# Mutations in a minibinder against a STAS/SEC14 domain-containing protein

The target was a STAS/SEC14 domain-containing protein from Sphingomonadales.

Target sequence: MLAVECDKAAGFAELTLDGAMTGDEYAKVISAIDDALQSHDKLNLVCVLRHFGPVDWSIWPKDLVFHATHRNWMKHVAIVSDMGWVEPTMKVFAPFYAAEIQCFPLAKLDEARAWARTGSITRAAD

Starting minibinder: EKEKKIEEIKELLKDFLIELGMAFVFQKAQYETEVKEKELSEEERIELYKEMMKKFRKIYKEFLKELIKLVIKVLLQ

Co-folded model of the target and the binder:
């Protein structure tokens, strides 16, 4: 399952990956991102990677086209996952993006959300 | 003019390489998860790897088709 929750007024989107990713789910995510970009130059993102499953192969060429036509649309990107390969992978690819990218464990999802919105880690409880 | 088109094509090649790398990472992660969760035998791991590589080659062909379309569009503008 790939899902998106947008806060368009804030220029914020939260993506959740939990297993298989279908072409229809991808299309909904891209539509929501395009809609939010009508009123914002860049979006802040939280990408929650819970479980990894099969990806519809047709998504990949569409994703290439999306990125070829939407440059520098990400501002803060929080990658939230407990999978050990995620952070090393993001370190390899992060220099090719203008976005600020940080990785967080799932236990720190609220910190990731705060950082994505503001660029600062805010304590939720006081 | 010509330099501007060359820079656009360089950016498209960068996009292509990044997306191809991400597709490979996703396929590899799926393979490793399935091997671990299903406790596959050596023969089963080999067959799963062959299936993964077949899917990746299909993705690569589709990426190349899209890259060519984008490059042609830049050259004709």
């Amino acid at each position: 399952m790939l899902a998106v929750e947008c806060d368009k007024a804030a220029g914020f989107a939260e993506l959740t990956l939990d297993g298989a990713m279908t072409g229809d789910e991808y299309a909904k995510v891209i539509s929501a991102i395009d809609d939010a970009l009508q009123s914002h130059d860049k979006l802040n993102l939280v990408c929650v990677l819970r479980h990894f499953g099969p990806v519809d192969w047709s998504i990949w060429p569409k994703d290439l086209v999306f990125h070829a036509t939407h440059r520098n649309w990400m501002k803060h990107v929080a990658i939230v996952s407990d999978m050990g390969w995620v952070e090393p992978t993001m370190k390899v690819f992060a220099p090719f993006y203008a976005a600020e990218i940080q990785c967080f464990p799932l236990a720190k999802l609220d910190e990731a959300r705060a950082w994505a919105r503001t660029g600062s880690i805010t304590r939720a409880a006081d | 003019e010509k330099e501007k088109k060359i820079e656009e094509i360089k950016e498209l090649l960068k996009d292509f390489l990044i997306e191809l790398g991400m597709a490979f990472v996703f396929q590899k992660a799926q393979y490793e998860t399935e091997v671990k969760e299903k406790e596959l035998s050596e023969e089963e791991r080999i067959e799963l790897y062959k299936e993964m590589m077949k899917k990746f080659r299909k993705i690569y062909k589709e990426f190349l088709k899209e890259l060519i379309k984008l490059v042609i569009k830049v050259l004709l503008q």

All structures and effects were computed, with mutants compared by their predicted interfaces, and none was measured.

## 1. p.Phe26Trp

Binding of the target after p.Phe26Trp was predicted to remain comparable to that of the starting design. Phe26, in the binder's first helix, lay against target Phe52 and Trp60. Tryptophan kept both, reached target Leu17, Met21 and Val55, and hydrogen-bonded to the Gly53 backbone. Binder Ile18, however, lost contact with target Phe93, which may have offset these gains. Phenylalanine was retained.

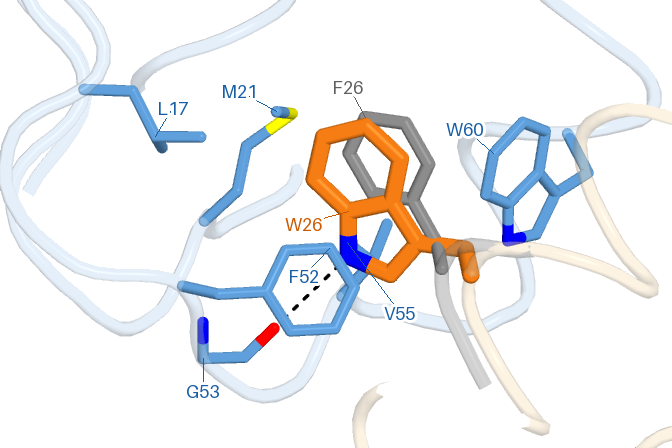
The p.Phe26Trp site, with the old side chain in gray, the new one in orange, and target Leu17, Met21, Phe52, Gly53, Val55 and Trp60 in blue. Throughout, dashed lines are the polar contacts of just the one model drawn; the text counts only contacts that most of the models share.

## 2. p.Glu66Gly

What p.Glu66Gly did, in essence, was reduce predicted binding. Glu66, in the binder's second helix, had rested on target Pro61 and Val65. Glycine has no side chain to cover them and tends to loosen helices. Either effect could have mattered, but the mutant could not be placed reliably on the target and was discarded.

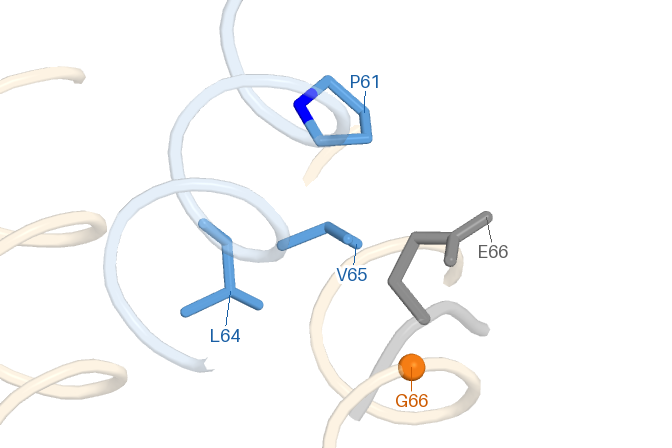
The p.Glu66Gly site with target Pro61, Leu64 and Val65.

## 3. p.Gln30Lys

Here p.Gln30Lys was examined, and predicted binding was diminished by it. Binder Gln30, in the first helix, had touched the target loop at Gly53 and Pro54. A neutral amide may suit this uncharged stretch better than a positive charge does, although the mutant's position was too uncertain to show it. Glutamine stayed.

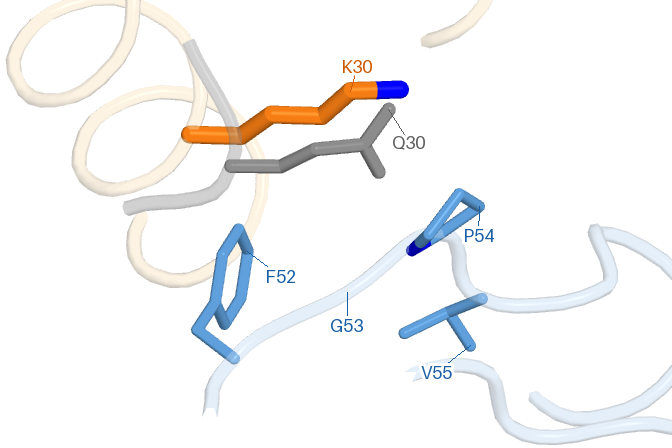
The p.Gln30Lys site with target Phe52, Gly53, Pro54 and Val55.

## 4. p.Ala23Pro

The p.Ala23Pro mutant was expected to associate less readily than the best design so far. Binder Ala23 had sat against target Trp60, and with proline no dependable arrangement of the complex emerged. Proline lacks the backbone hydrogen needed within a helix and probably distorted the first one. The mutation was rejected.

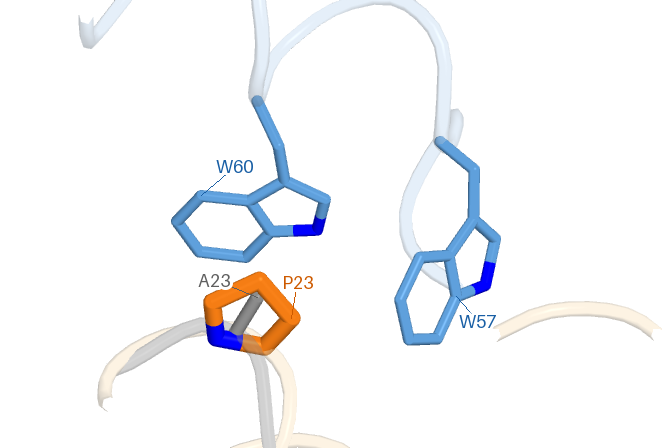
The p.Ala23Pro site with target Trp57 and Trp60.

## 5. p.Ile59Val

Modelled binding after p.Ile59Val remained comparable. Ile59, in the binder's second helix, touched target Trp57 and Trp60, whereas the shorter valine reached only Trp57. Binder Met22 now met Trp60, perhaps compensating, while binder Ile18 and Gln30 lost contact with target Phe93 and Gly53, respectively. Isoleucine was kept.

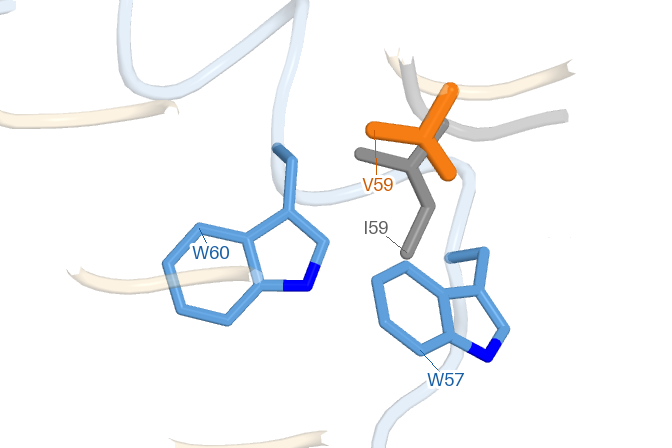
The p.Ile59Val site with target Trp57 and Trp60.

## 6. p.Glu19Leu

The effect of p.Glu19Leu was to lower predicted binding. Glu19, in the binder's first helix, lay against target Asp63 and Leu64, placing two negative charges close together. Leucine removed that apparent repulsion, yet left the binding mode uncertain. The original contacts did not explain the loss, and glutamate stayed.

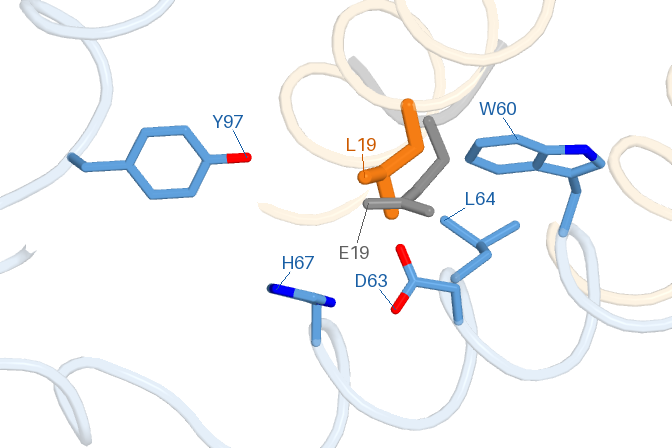
The p.Glu19Leu site with target Trp60, Asp63, Leu64, His67 and Tyr97.

## 7. p.Glu19Met

Next, p.Glu19Met was examined, and computed binding was weakened by it. Methionine is unbranched and more flexible than leucine, but it too gave no trustworthy placement near target Asp63 and Leu64. Two differently shaped hydrophobic residues had now fared poorly, suggesting that glutamate's polar end mattered. The mutation was dropped.

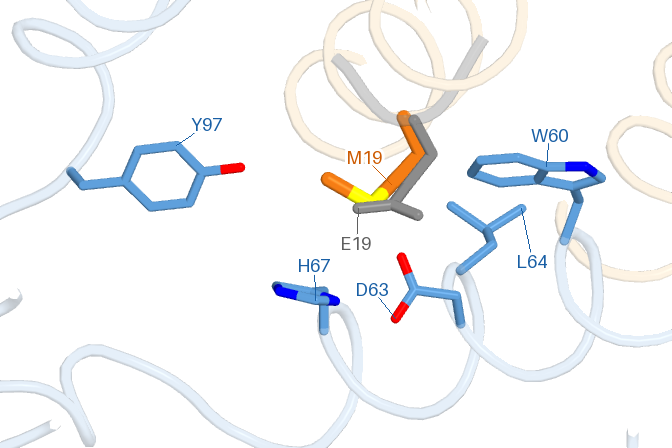
The p.Glu19Met site with target Trp60, Asp63, Leu64, His67 and Tyr97.

## 8. p.Ala23Asp

The p.Ala23Asp mutant was predicted to engage the target less readily than the best design so far. Where binder Ala23 had offered a methyl group to target Trp60, aspartate introduced a carboxylate, which is costly to shield from water. That cost was a plausible cause, though the complex could not be modelled with confidence. Alanine remained.

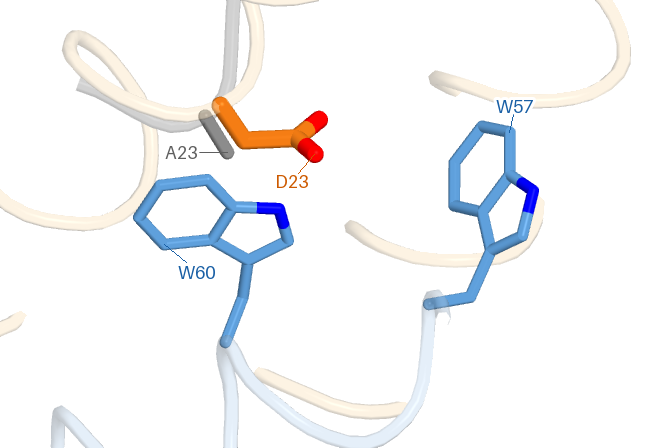
The p.Ala23Asp site with target Trp57 and Trp60.

## 9. p.Glu11Gln

Binding after p.Glu11Gln was computed to stay about the same. Glu11, in the binder's first helix, formed a salt bridge with target Arg71, which the neutral glutamine only grazed. The bridge appeared dispensable, possibly because binder Asp15 also paired with that arginine. The mutation was not adopted.

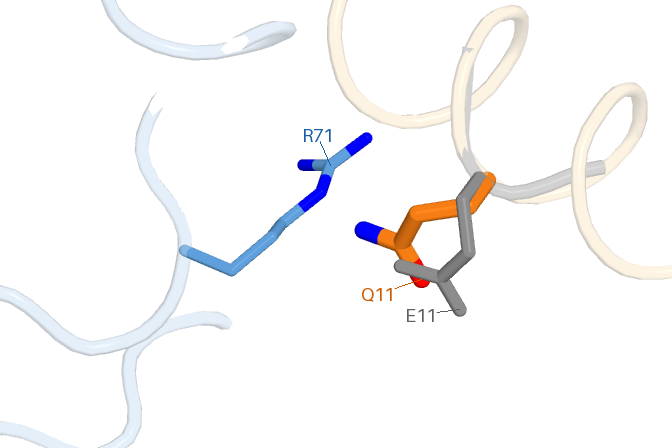
The p.Glu11Gln site with target Arg71.

## 10. p.Ile59Thr

What p.Ile59Thr did was leave predicted binding much as it was. The smaller, more polar threonine kept isoleucine's contact with target Trp60 but gave up Trp57. As with valine, binder Met22 gained Trp60 and binder Ile18 lost target Phe93. Position 59 apparently did not need to touch both tryptophans, and the starting design remained the best design so far.

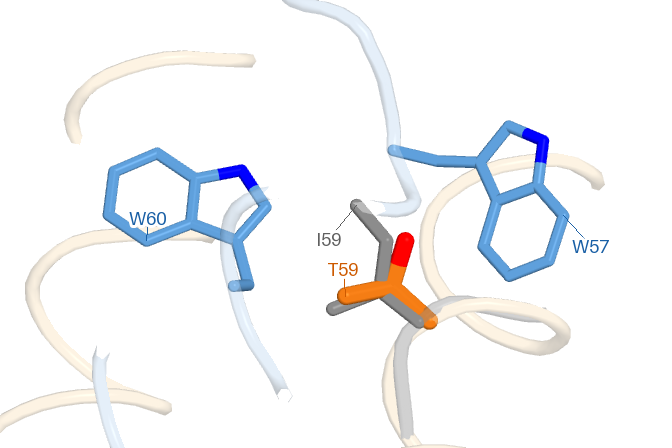
The p.Ile59Thr site with target Trp57 and Trp60.

## 11. p.Ala29Ile

Here p.Ala29Ile was examined, and predicted binding was enhanced by it. Ala29, in the binder's first helix, touched target Phe52 and Trp85. Isoleucine kept the same partners, and its greater hydrophobic bulk probably filled the space beside their rings more completely. Binder Met22 also gained target Trp60, but that contact had brought no net benefit in the position 59 mutants. This mutant became the best design so far.

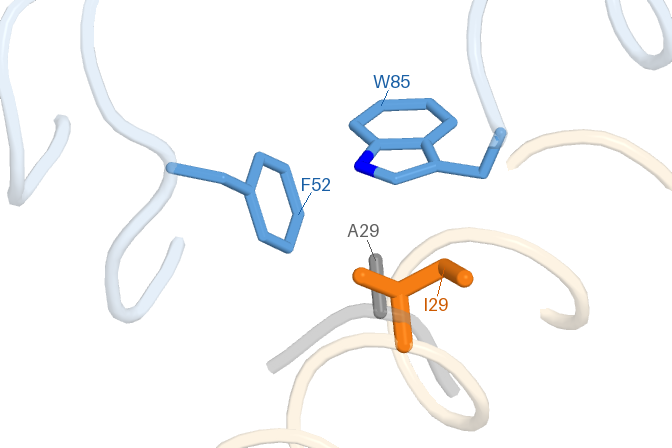
The p.Ala29Ile site with target Phe52 and Trp85.

## 12. p.Ala23Leu

The p.Ala23Leu mutant was expected to associate about as readily as the best design so far, which now carried Ile29. Leucine, like alanine, rested on target Trp60 and found no further partner. Set beside proline and aspartate, this suggested that the position needed a nonpolar, helix-compatible residue, with some latitude in size. Alanine was retained.

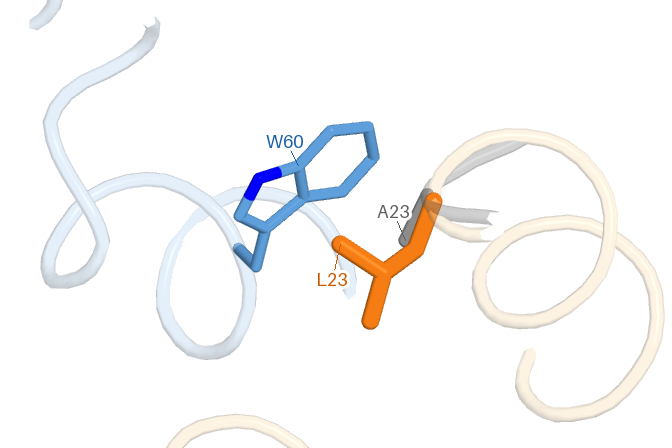
The p.Ala23Leu site with target Trp57 and Trp60.

## 13. p.Glu11Met

Predicted binding after p.Glu11Met remained comparable. In the Ile29 design, binder Glu11 made only marginal contact with target Arg71. Methionine lay against that arginine, while binder Lys14 gained contact with target Phe96 and a hydrogen bond to its backbone. These additions brought no clear advantage, consistent with a tolerant position, and were not carried forward.

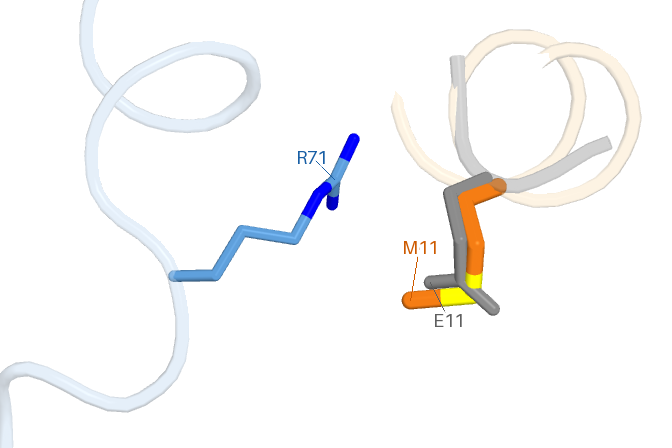
The p.Glu11Met site with target Arg71.

## 14. p.Glu66Tyr

The effect of p.Glu66Tyr was to reduce modelled binding. Binder Glu66 touched target Val65 in the Ile29 design, and tyrosine added Pro61. However, binder Leu12 parted from target Ala68, and binder Phe16 from target Leu64. The bulky ring may have shifted the binder at the expense of those contacts. Glutamate, favored over both a smaller and a larger residue, stayed.

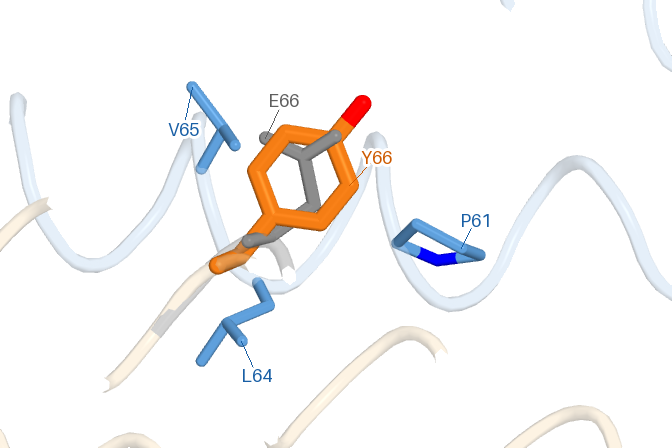
The p.Glu66Tyr site with target Pro61, Leu64 and Val65.

## 15. p.Phe63Leu

Here p.Phe63Leu was examined, and predicted binding was greatly enhanced by it. Phe63, in the binder's second helix, had touched target Trp60, Pro61 and Leu64, and leucine gave up Pro61. Binder Glu66 and Leu70 now reached target Leu64, and binder Asp15 met target His67, while binder Phe16 and Glu62 lost target Leu64 and Pro61, respectively. The smaller side chain probably let the binder settle more snugly around this target helix. The mutation joined Ile29 in the best design so far.

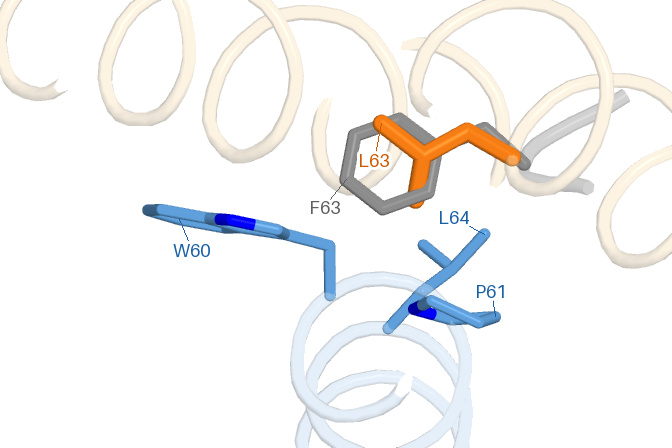
The p.Phe63Leu site with target Trp60, Pro61 and Leu64.

## 16. p.Glu19Lys

The p.Glu19Lys mutant was predicted to associate less readily than the best design so far. Lysine replaced the like-charge pairing at target Asp63 with a salt bridge, kept Leu64, touched His67 and hydrogen-bonded to Tyr97. Binder Met22 and Val25 gained target Tyr97 and Phe93, respectively, and binder Lys55 hydrogen-bonded to the backbone of target Val55.

Against these gains, binder Leu12, Asp15 and Phe26 lost target Ala68, His67 and Val55, respectively. The contacts alone did not account for the outcome, but all three replacements suggested that glutamate helped maintain the binder's overall fit. It was retained.

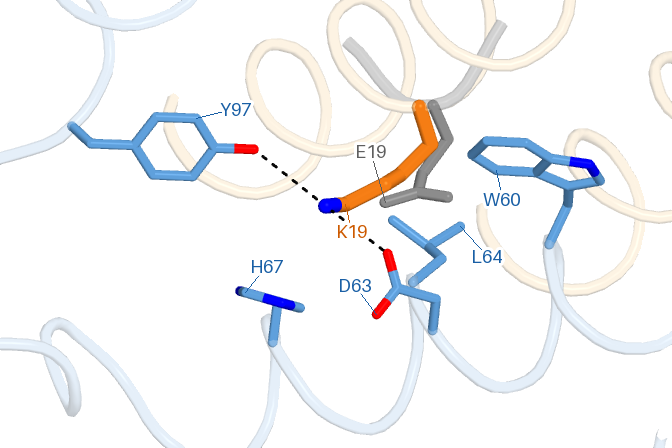
The p.Glu19Lys site with target Trp60, Asp63, Leu64, His67 and Tyr97.

## The final design and the target's preferences

The best design overall was p.Ala29Ile/p.Phe63Leu. Its interface was modelled with confidence, and its predicted binding far exceeded that of the starting design.

Final sequence: EKEKKIEEIKELLKDFLIELGMAFVFQKIQYETEVKEKELSEEERIELYKEMMKKFRKIYKELLKELIKLVIKVLLQ

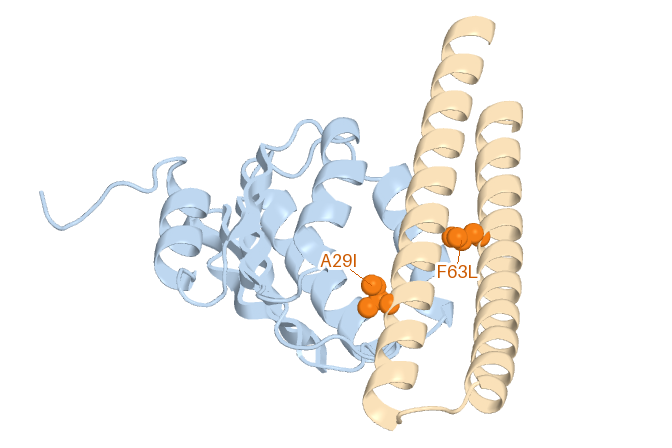
The whole final complex, with the target in pale blue, the binder in pale orange, and the p.Ala29Ile/p.Phe63Leu side chains as orange spheres.

The predictions favored hydrophobic side chains sized to fit a largely aromatic target surface. Binder Met22, Ala23, Phe26, Ile59 and Leu63 surrounded target Trp60, binder Phe26 and Ile29 covered target Phe52 and Trp85, and binder Ile18 lay on target Phe96 and Tyr97. The gains came from more bulk at binder position 29 and less at 63, beside target Leu64. Extra bulk at 23 or 26, or less at 59, made little difference.

Among the binder's polar residues, the predictions favored keeping Gln30, which hydrogen-bonded to the target Gly53 backbone in the final design, Glu66 against target Pro61, Leu64 and Val65, and Glu19 despite its nearness to target Asp63. Binder Asp15, never mutated, supplied the salt bridge to target Arg71, while position 11 tolerated uncharged residues. The predictions argued against proline or aspartate at binder position 23, lysine at 30, glycine or tyrosine at 66, and leucine, methionine or lysine at 19, even when the replacement formed attractive new contacts.